# Design review: a two-helix minibinder against a bacterial DUF6985 domain

The most distinctive residue of this site is a tryptophan on one of the target's strands. Around it lie a strongly acidic loop, a patch of polar strand residues and a short, greasy helix end. The target is a DUF6985 domain-containing protein from bacteria, and the binder is a 64-residue minibinder that meets it with two helices. The structures and the outcomes reported here are all computed predictions; none has been tested experimentally.

Target sequence: MIIEPLGQLRRDPDIDEWFVSGEVPIPYLSGQSLQFIIESIEDDEAPEEFEQVIKNFLALSEAGRQEATPYVFRNYRRFVEAAGEDKFDFTISSASEVWDHVQMTAIHVSRRSYAEKDVYIQIIGECDWEQEHGLQVILRRGNNLARVSDQDGHLTTADAYALPEEQNTITYEG

Starting binder sequence: RIRTIRYLLRALESYIDALFQAMRRLARADDDDDDDEAERDIATIRELIRKIREAIRQLRRLLR

This is the structural model for those sequences.
């Protein structure tokens, strides 16, 4: 299987519905190279949307990531407030420093199961403040910031908490 | 391989929690005249069960 911006894909040896790319440099992540994992594209009724979403994402720059920065910093602040500051041997003093504490590992591309059923880019990784559930940054159609959260298998806040679409925010407010 | 297992376990934990929440909302739906909300909860329950089964199947293949 070939997806032009990614080149040749290989079927995952364990998960038959997943196709995996080689490492691809990602401008949104300051040129970091990661693998893309394409979920269930063979059975999809509109597989061309996956290629377009990937192109949209790869056209974003590092400057585009700045929209996500305050949400990632808020994720850190909320976790520290809940767990207690004395649990940590580090402090992130400003939002601009937050990315020094994040280690992204892969890009998943999948279709939302509910509502508009668009294709999403799901950037997953680890972070220094929440090692049990990690971090995800998710972009609807590849270029529209949709969610910042710990990893929980949901592409949107609305799906994760069964909220109406008008309450589908980048971070959970409740 | 370990990263994939971790990813799937994180998802599975949340799917089970969301399933219980949707079931609790559906059980309390008689307090409101909101049939659309009940239909959304039923659809959510069906999809979460599918996602749970899928995640379990994927984990079994990773562990064989």
């Amino acid at each position: 299987m070939i997806i032009e911006p990614l080149g040749q894909l290989r079927r995952d040896p364990d998960i038959d519905e997943w196709f995996v790319s080689g490492e691809v440099p990602i401008p949104y992540l300051s040129g970091q190279s990661l693998q893309f994992i394409i979920e269930s594209i063979e059975d999809d009724e509109a597989p061309e949307e996956f290629e377009q979403v990937i192109k949209n994402f790869l056209a974003l720059s590092e400057a585009g990531r700045q929209e996500a920065t305050p949400y990632v910093f808020r994720n850190y602040r909320r976790f520290v407030e809940a767990a207690g500051e004395d649990k940590f041997d580090f402090t992130i003093s400003s939002a601009s420093e937050v990315w020094d504490h994040v280690q992204m590992t892969a890009i998943h591309v999948s279709r939302r199961s509910y509502a508009e059923k668009d294709v999403y880019i799901q950037i997953i990784g680890e972070c220094d403040w929440e090692q049990e559930h990690g971090l995800q940054v998710i972009l609807r159609r590849g270029n529209n910031l949709a969610r910042v959260s710990d990893q929980d298998g949901h592409l949107t806040t609305a799906d994760a908490y069964a909220l109406p679409e008008e309450q589908n925010t980048i971070t959970y407010e409740g | 391989r370990i990263r994939t297992i971790r990813y799937l376990l994180r998802a599975l934990e949340s799917y089970i929690d969301a399933l219980f929440q949707a079931m609790r909302r559906l059980a309390r739906a008689d307090d409101d005249d909101d049939d659309d909300e009940a239909e959304r909860d039923i659809a959510t329950i069906r999809e979460l069960i599918r996602k749970i089964r899928e995640a379990i199947r994927q984990l079994r293949r990773l562990l064989r």

The tryptophan is the target's Trp18. In the starting design, Thr4 and Tyr7 of binder helix 1 covered it, while Arg10 reached the target's Glu126. Binder helix 2 ran beside the acidic loop, with Arg57 and Arg61 facing the target's Glu17 and Asp16. Each candidate below altered the best design so far, called the incumbent.

## Candidate 1: arginine 61 to lysine

Arg61, on binder helix 2, packed against the target's Asp14 and formed a salt bridge with its Asp16, both in the acidic loop. The mutation to lysine kept the positive charge. The candidate ranked level with the incumbent, which stayed in place. Lys61 still lay against Asp14 but lost the modelled salt bridge to Asp16. The retained charge probably suited this acidic loop well enough.

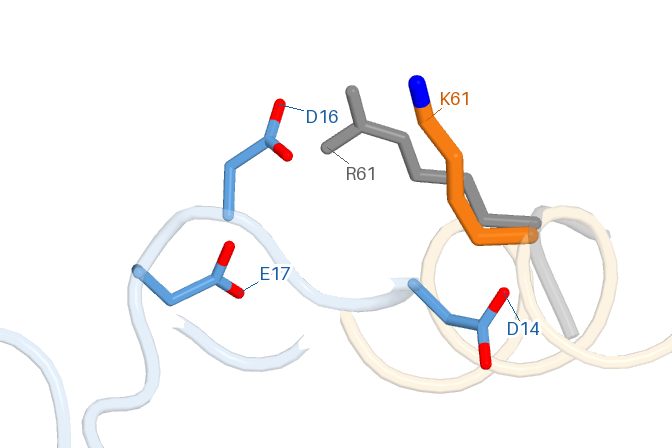
Arginine 61 to lysine near the target's Asp14, Asp16 and Glu17, with the old side chain gray, the new one orange and the target's residues blue. Only one of the repeated predictions is pictured each time, with dashes for its possible hydrogen bonds; the text counts only contacts that most of the models share.

## Candidate 2: lysine 51 to glutamate, arginine 57 to tyrosine, arginine 61 to lysine

All three mutations fell on binder helix 2. Lys51 hydrogen-bonded to the target's Ser113, Arg57 formed a salt bridge with its Glu17, and Arg61 held Asp14 and Asp16 as before. The trio was predicted to bind far worse, and the incumbent was kept. Tyr57 found no lasting partner, Glu51 made only slight contact, and neighboring Glu47 and Gln58 lost hydrogen bonds to the target. Swapping a positive charge for a neutral ring beside Glu17 likely hurt, though the trio cannot show which mutation cost most.

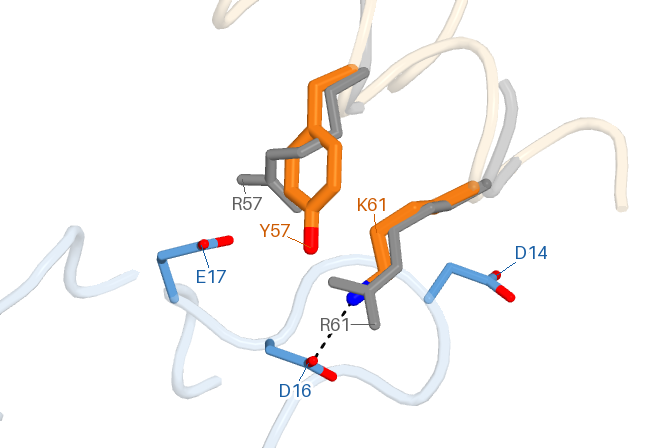
Arginine 57 to tyrosine and arginine 61 to lysine beside the target's Asp14, Asp16 and Glu17.

## Candidate 3: arginine 10 to glutamate, alanine 11 to aspartate, arginine 25 to glycine

Arg10, on binder helix 1, was the busiest residue in the interface: a salt bridge to the target's Glu126, side-chain hydrogen bonds to the backbone of Gln131, Glu132 and His133, and contact with Gln151. Ala11 and Arg25, on the same helix, made only light contact. The calculation strongly disfavored this candidate, so the incumbent remained. The model could not place the altered residues reliably. Glu10 would bring negative charge toward Glu126, a plausible source of repulsion, but the three effects were not separated.

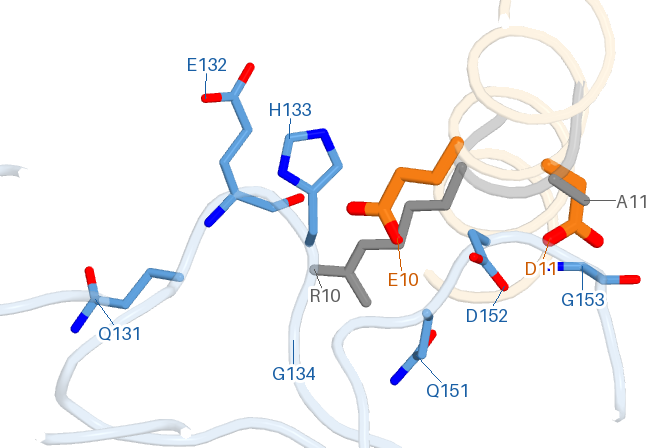
Arginine 10 to glutamate and alanine 11 to aspartate, laid onto the earlier pose near the target's Gln131, His133, Gln151 and Asp152.

## Candidate 4: leucine 8 to methionine

Leu8, on binder helix 1, grazed the target's Ile15. Methionine is also greasy, but longer and more flexible. The mutation ranked lower than the incumbent and was dropped. Met8 did gain contact with the target's Trp18, while the binder's Gln58 lost its hydrogen bond to Glu17. These contacts do not clearly explain the result.

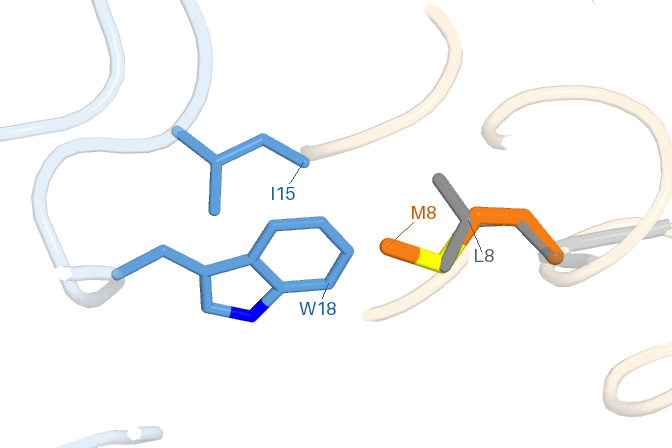
Leucine 8 to methionine near the target's Ile15 and Trp18.

## Candidate 5: glutamate 47 to lysine

Glu47, on binder helix 2, hydrogen-bonded to the target's Ser113 and packed on Ser113 and Tyr114, both in a loop. The mutation reversed its charge. It made no appreciable difference to the ranking, and the incumbent was retained. Lys47 kept the contact with Tyr114 but not the one with Ser113; the binder's Ser14 and Lys51 also lost hydrogen bonds. Since Ser113 and Tyr114 are uncharged, this spot may tolerate either sign.

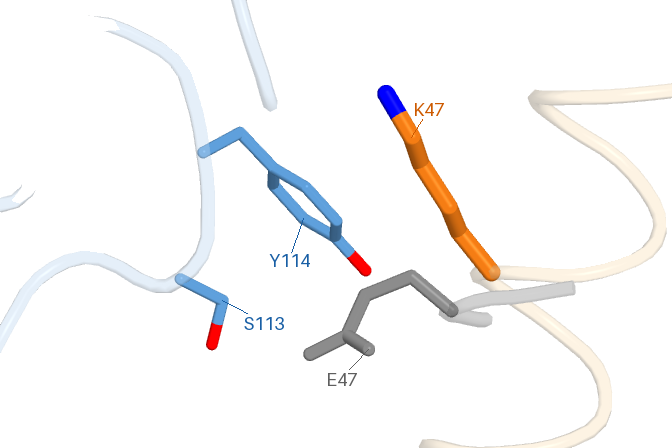
Glutamate 47 to lysine beside the target's Ser113 and Tyr114.

## Candidate 6: arginine 1 to glutamate, serine 14 to isoleucine, leucine 62 to lysine

Arg1, at the binder's start, lay near the target's Asp14. Ser14, on helix 1, hydrogen-bonded to the target's His154 and the backbone of Asp152. Leu62, on helix 2, packed on Asp14 and Ile15. Together these mutations were predicted to weaken binding greatly, and the incumbent stood. No reliable placement emerged for any of the three. Isoleucine's side chain cannot replace serine's hydrogen bonds, which may have contributed, but the blame cannot be divided.

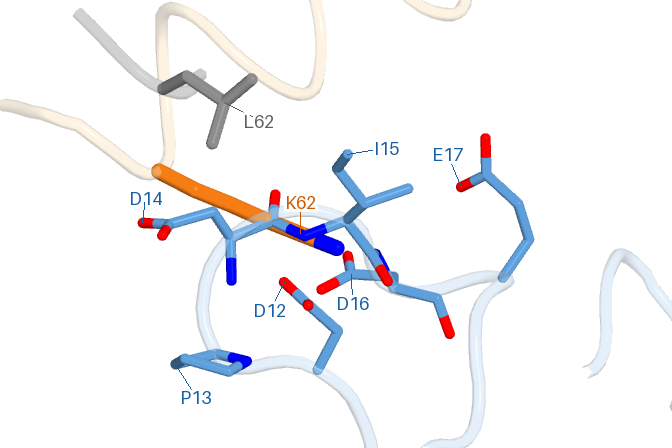
Leucine 62 to lysine, laid onto the earlier pose near the target's Asp14 and Ile15.

## Candidate 7: arginine 25 to phenylalanine

Arg25, toward the far end of binder helix 1, only brushed the target's Tyr161 and Ala162. The mutation replaced a charged chain with an aromatic one. It was predicted to bind better than the incumbent and was carried forward. Phe25 packed on the target's Ala162 and Leu163, and the binder's Gln21 also reached Ala162. A greasy ring probably suits these nonpolar neighbors better than a charge does.

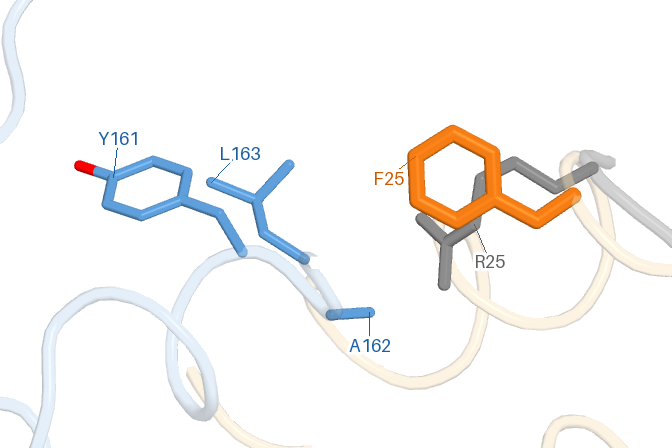
Arginine 25 to phenylalanine near the target's Tyr161, Ala162 and Leu163.

## Candidate 8: tyrosine 7 to proline

Tyr7, on binder helix 1, packed on the target's Trp18, His108, Gln122 and Ile124 and hydrogen-bonded to Gln122. The mutation put proline inside the helix. This candidate ranked far lower, leaving the incumbent unchanged. Residue 7 no longer had a dependable modelled position. Proline commonly disrupts helices, so the damage may have extended beyond the lost aromatic ring.

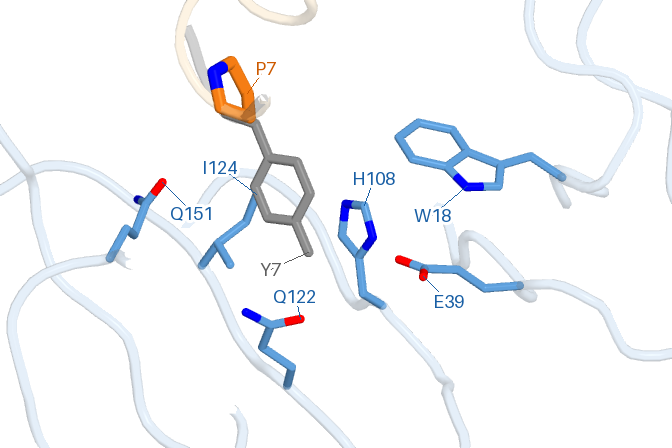
Tyrosine 7 to proline, laid onto the earlier pose near the target's Trp18, His108, Gln122 and Ile124.

## Candidate 9: aspartate 41 to glutamine, glutamine 58 to lysine, arginine 61 to lysine

These mutations all sat on binder helix 2. Asp41 had no lasting contact with the target; Gln58 packed on its Ile15 and hydrogen-bonded to Glu17; Arg61 held Asp14 and Asp16. The calculation favored the trio, which became the new incumbent. Gln41's side chain hydrogen-bonded to the backbone of the target's Ala162, Lys58 formed a salt bridge with Glu17 and touched Trp18, and Lys61 kept to Asp14. Added positive charge at 58 plausibly suits the acidic loop. Lysine 61 alone had earlier been neutral, but the shares of the other two remain unresolved.

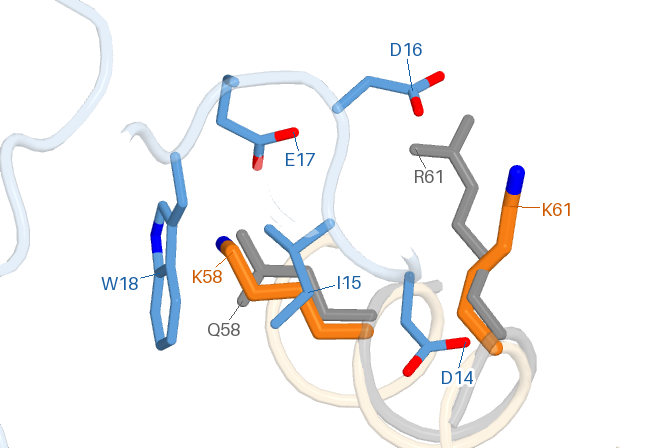
Glutamine 58 to lysine and arginine 61 to lysine near the target's Asp14, Ile15, Glu17 and Trp18.

## Candidate 10: glutamate 13 to threonine

Glu13, on binder helix 1, hydrogen-bonded to the target's His133, a loop residue. Threonine is shorter and uncharged. The mutation was predicted to weaken binding, and the incumbent was kept. Thr13 made no lasting contact with the target, probably because it was too short to reach His133.

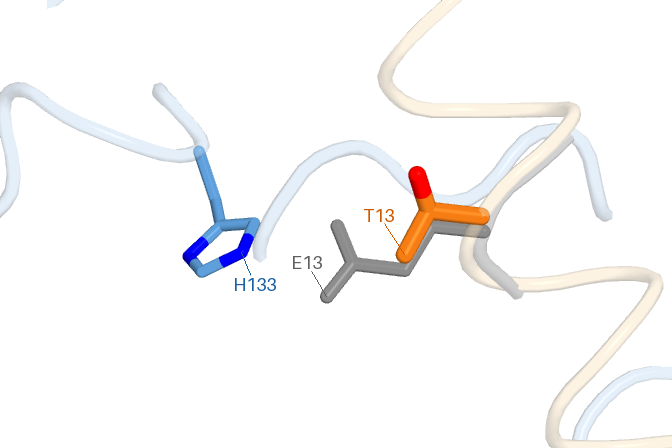
Glutamate 13 to threonine facing the target's His133.

## Candidate 11: alanine 18 to leucine

Ala18, on binder helix 1, lightly touched the target's His154, Asp159, Ala160 and Ala162. The mutation added greasy bulk. The calculation disfavored it, and the incumbent remained. Leu18 did pack on His154 and Ala160, but the binder's Phe25 lost Ala162 and Leu163, and Arg40 lost Pro164. The larger side chain may have crowded this close contact.

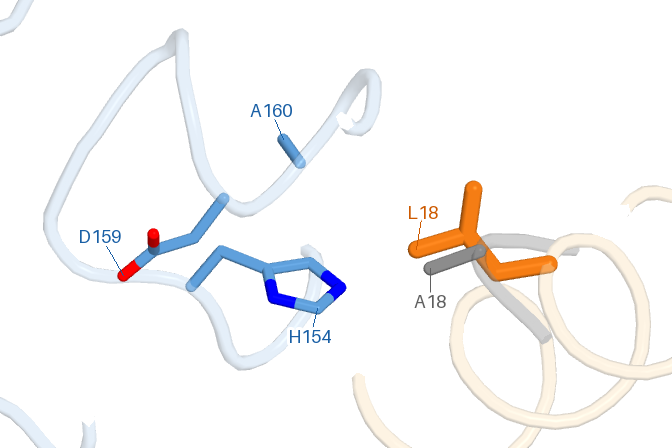
Alanine 18 to leucine near the target's His154, Asp159 and Ala160.

## Candidate 12: arginine 3 to lysine

Arg3, near the start of binder helix 1, packed on the target's Thr105, a strand residue. The mutation preserved the charge. The ranking was essentially unchanged, so the incumbent stayed. Lys3 only skimmed Thr105, which suggests that this contact contributed little.

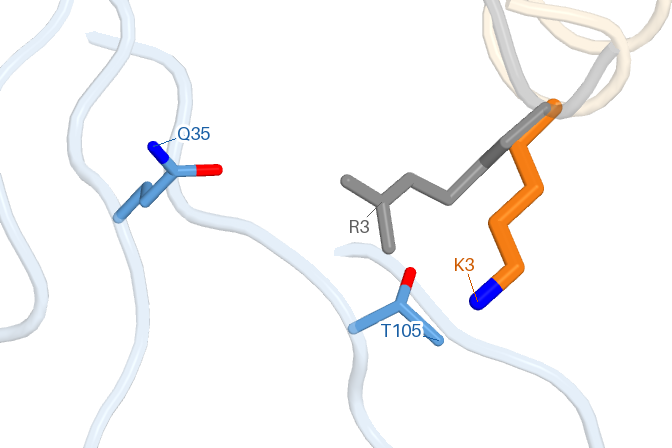
Arginine 3 to lysine near the target's Gln35 and Thr105.

## Candidate 13: serine 14 to threonine, tyrosine 15 to glutamine, arginine 40 to isoleucine

On binder helix 1, Ser14 packed on the target's Asp152 and hydrogen-bonded to His154, while Tyr15 packed on Gly153 and His154 and hydrogen-bonded to Gly153's backbone. On helix 2, Arg40 packed on Pro164. The combination was predicted to bind much worse than the incumbent, which was retained. Thr14 kept Asp152 but lost His154, Gln15 made only faint contact, and Ile40 made none that lasted. Contacts from Phe25 and Gln41 vanished too. Losing Tyr15's aromatic surface may have mattered, but no single mutation can be held responsible.

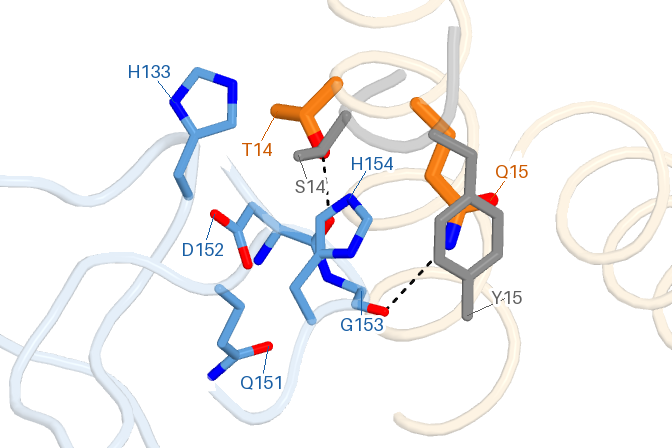
Serine 14 to threonine and tyrosine 15 to glutamine near the target's Asp152, Gly153 and His154.

## Candidate 14: tyrosine 7 to arginine

Tyr7 still covered the target's Trp18, His108, Gln122 and Ile124. This mutation exchanged its ring for a long, charged chain. The candidate ranked on a par with the incumbent and was not adopted. Arg7 packed on Ile124 and Gln151 instead, while the binder's Arg10 gave up Glu126 for a salt bridge to the target's Asp150. New charge pairing may have offset the lost aromatic contact.

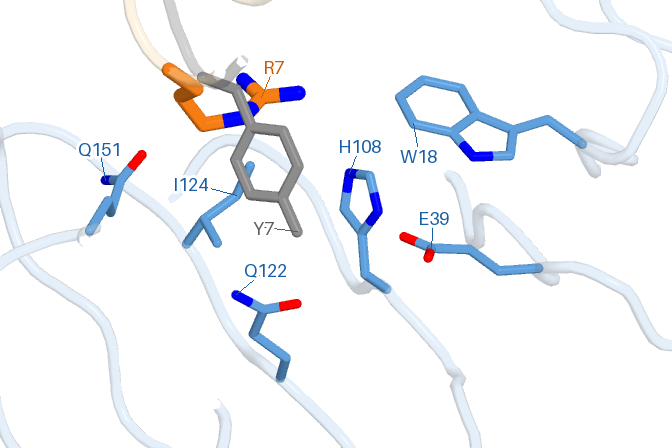
Tyrosine 7 to arginine near the target's Trp18, His108, Gln122, Ile124 and Gln151.

## Candidate 15: serine 14 to glycine

Ser14 packed on the target's Asp152 and hydrogen-bonded to His154 through its side chain. The mutation removed that side chain. It ranked higher than the incumbent and took its place. Gly14's own backbone now hydrogen-bonded to His154, Tyr7 gained a hydrogen bond to His108, and Gln21 again packed on Ala162, although Tyr15 lost its hydrogen bond to Gly153. Glycine's small size may have allowed a closer fit.

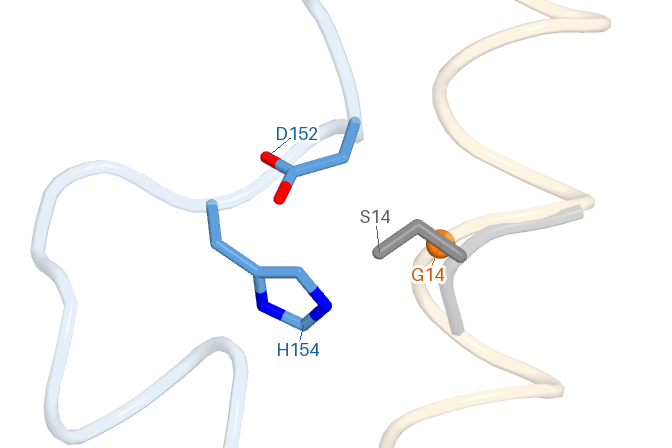
Serine 14 to glycine near the target's Asp152 and His154.

## Candidate 16: arginine 3 to lysine, in the updated design

Arg3 again packed on the target's Thr105 before the mutation. The calculation saw no real difference, and the incumbent stood. Lys3 made no lasting contact, consistent with a minor role for this position.

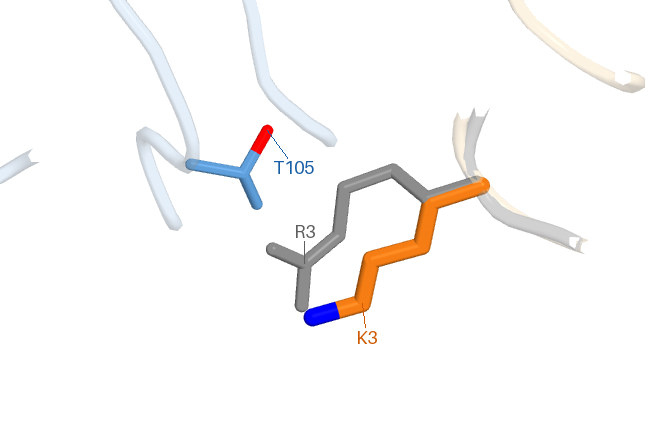
Arginine 3 to lysine near the target's Thr105, in the later design.

## Candidate 17: phenylalanine 25 to arginine

Phe25 packed on the target's Ala162 and Leu163. This mutation restored the original arginine within the newer design. Predicted binding was about equal, and the incumbent kept phenylalanine. Arg25's side chain hydrogen-bonded to the backbone of Tyr161 and Ala162 and packed on Ala162. Those polar contacts may have compensated for the lost ring.

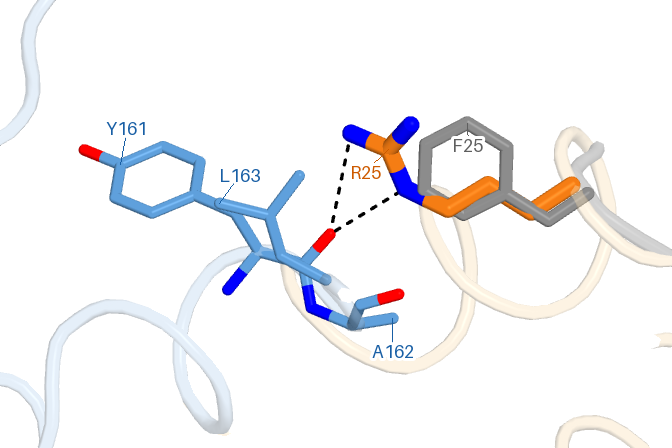
Phenylalanine 25 to arginine near the target's Tyr161, Ala162 and Leu163.

## Candidate 18: arginine 1 to lysine, arginine 40 to leucine, leucine 48 to asparagine

Arg1 formed a salt bridge with the target's Asp14. On binder helix 2, Arg40 brushed Ala162, Leu163 and Pro164, and Leu48 lightly touched Tyr114 and His154. The trio was predicted to bind worse, and the incumbent survived. Leu40 packed on Tyr114 and Asn48 hydrogen-bonded to Ser113, but Lys1 lost Asp14 and Phe25 lost Leu163. The lost charge pairing may have contributed; the mutations were not tested apart.

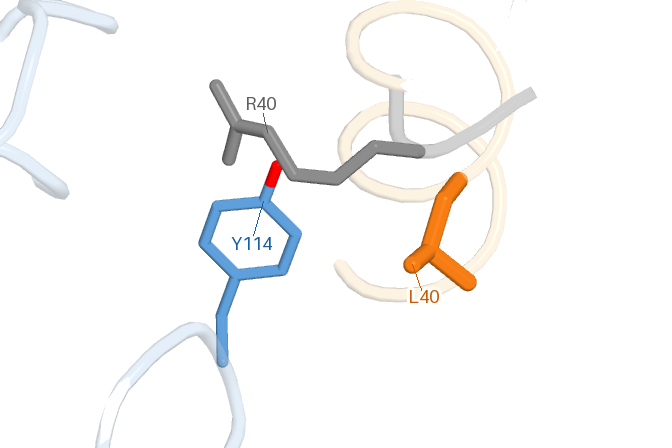
Arginine 40 to leucine near the target's Tyr114, with the old binder laid onto the new pose.

## The best design

The overall best was the design from the serine 14 to glycine candidate. It carried Gly14, Phe25, Gln41, Lys58 and Lys61, and ranked far above the starting design, with a confidently modelled interface.

Final binder sequence: RIRTIRYLLRALEGYIDALFQAMRFLARADDDDDDDEAERQIATIRELIRKIREAIRKLRKLLR

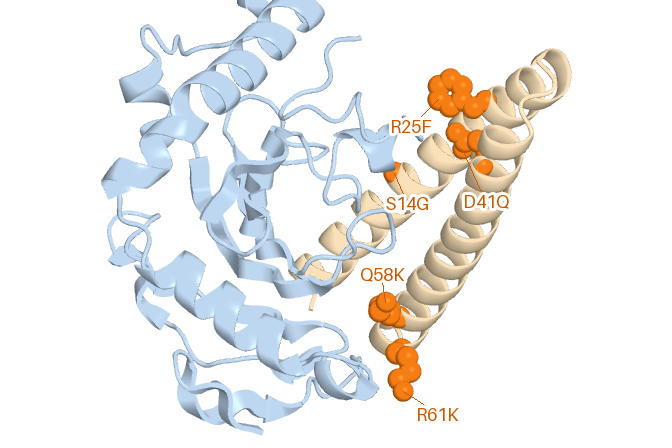
The whole final complex, with the target pale blue, the binder pale orange and the side chains that differ from the start as orange spheres.

## What this target wants from a binder

The predictions favor a helix 1 that stays slim where it runs close to the target. Glycine beat serine at position 14, and alanine beat leucine at 18. Glutamate at 13, facing the target's His133, and leucine at 8 each outranked the one substitute tried.

At position 7, a tyrosine over the target's Trp18 is a sound choice, but arginine ranked about equally; proline is the one to avoid. At 10, the modelled contacts favor arginine facing the target's Glu126, though the glutamate swap was tested only alongside other mutations.

Against the acidic loop of Asp14, Asp16 and Glu17, the predictions favor positive side chains on helix 2. Arginine and lysine were interchangeable at 61 when tested alone. Lysine at 58 and arginine at 57 look suitable, but their evidence comes from combined mutations, as does that for glutamine at 41.

Near the target's Ala162 and Leu163, phenylalanine at 25 helped at first, yet arginine later matched it, so its benefit may depend on the surrounding design. Positions 3 and 47 tolerated the changes tried. The predictions favor avoiding helix breakers, added bulk at 18 and negative charge facing the target's acidic residues, and combined mutations are best tested separately before any one of them is trusted.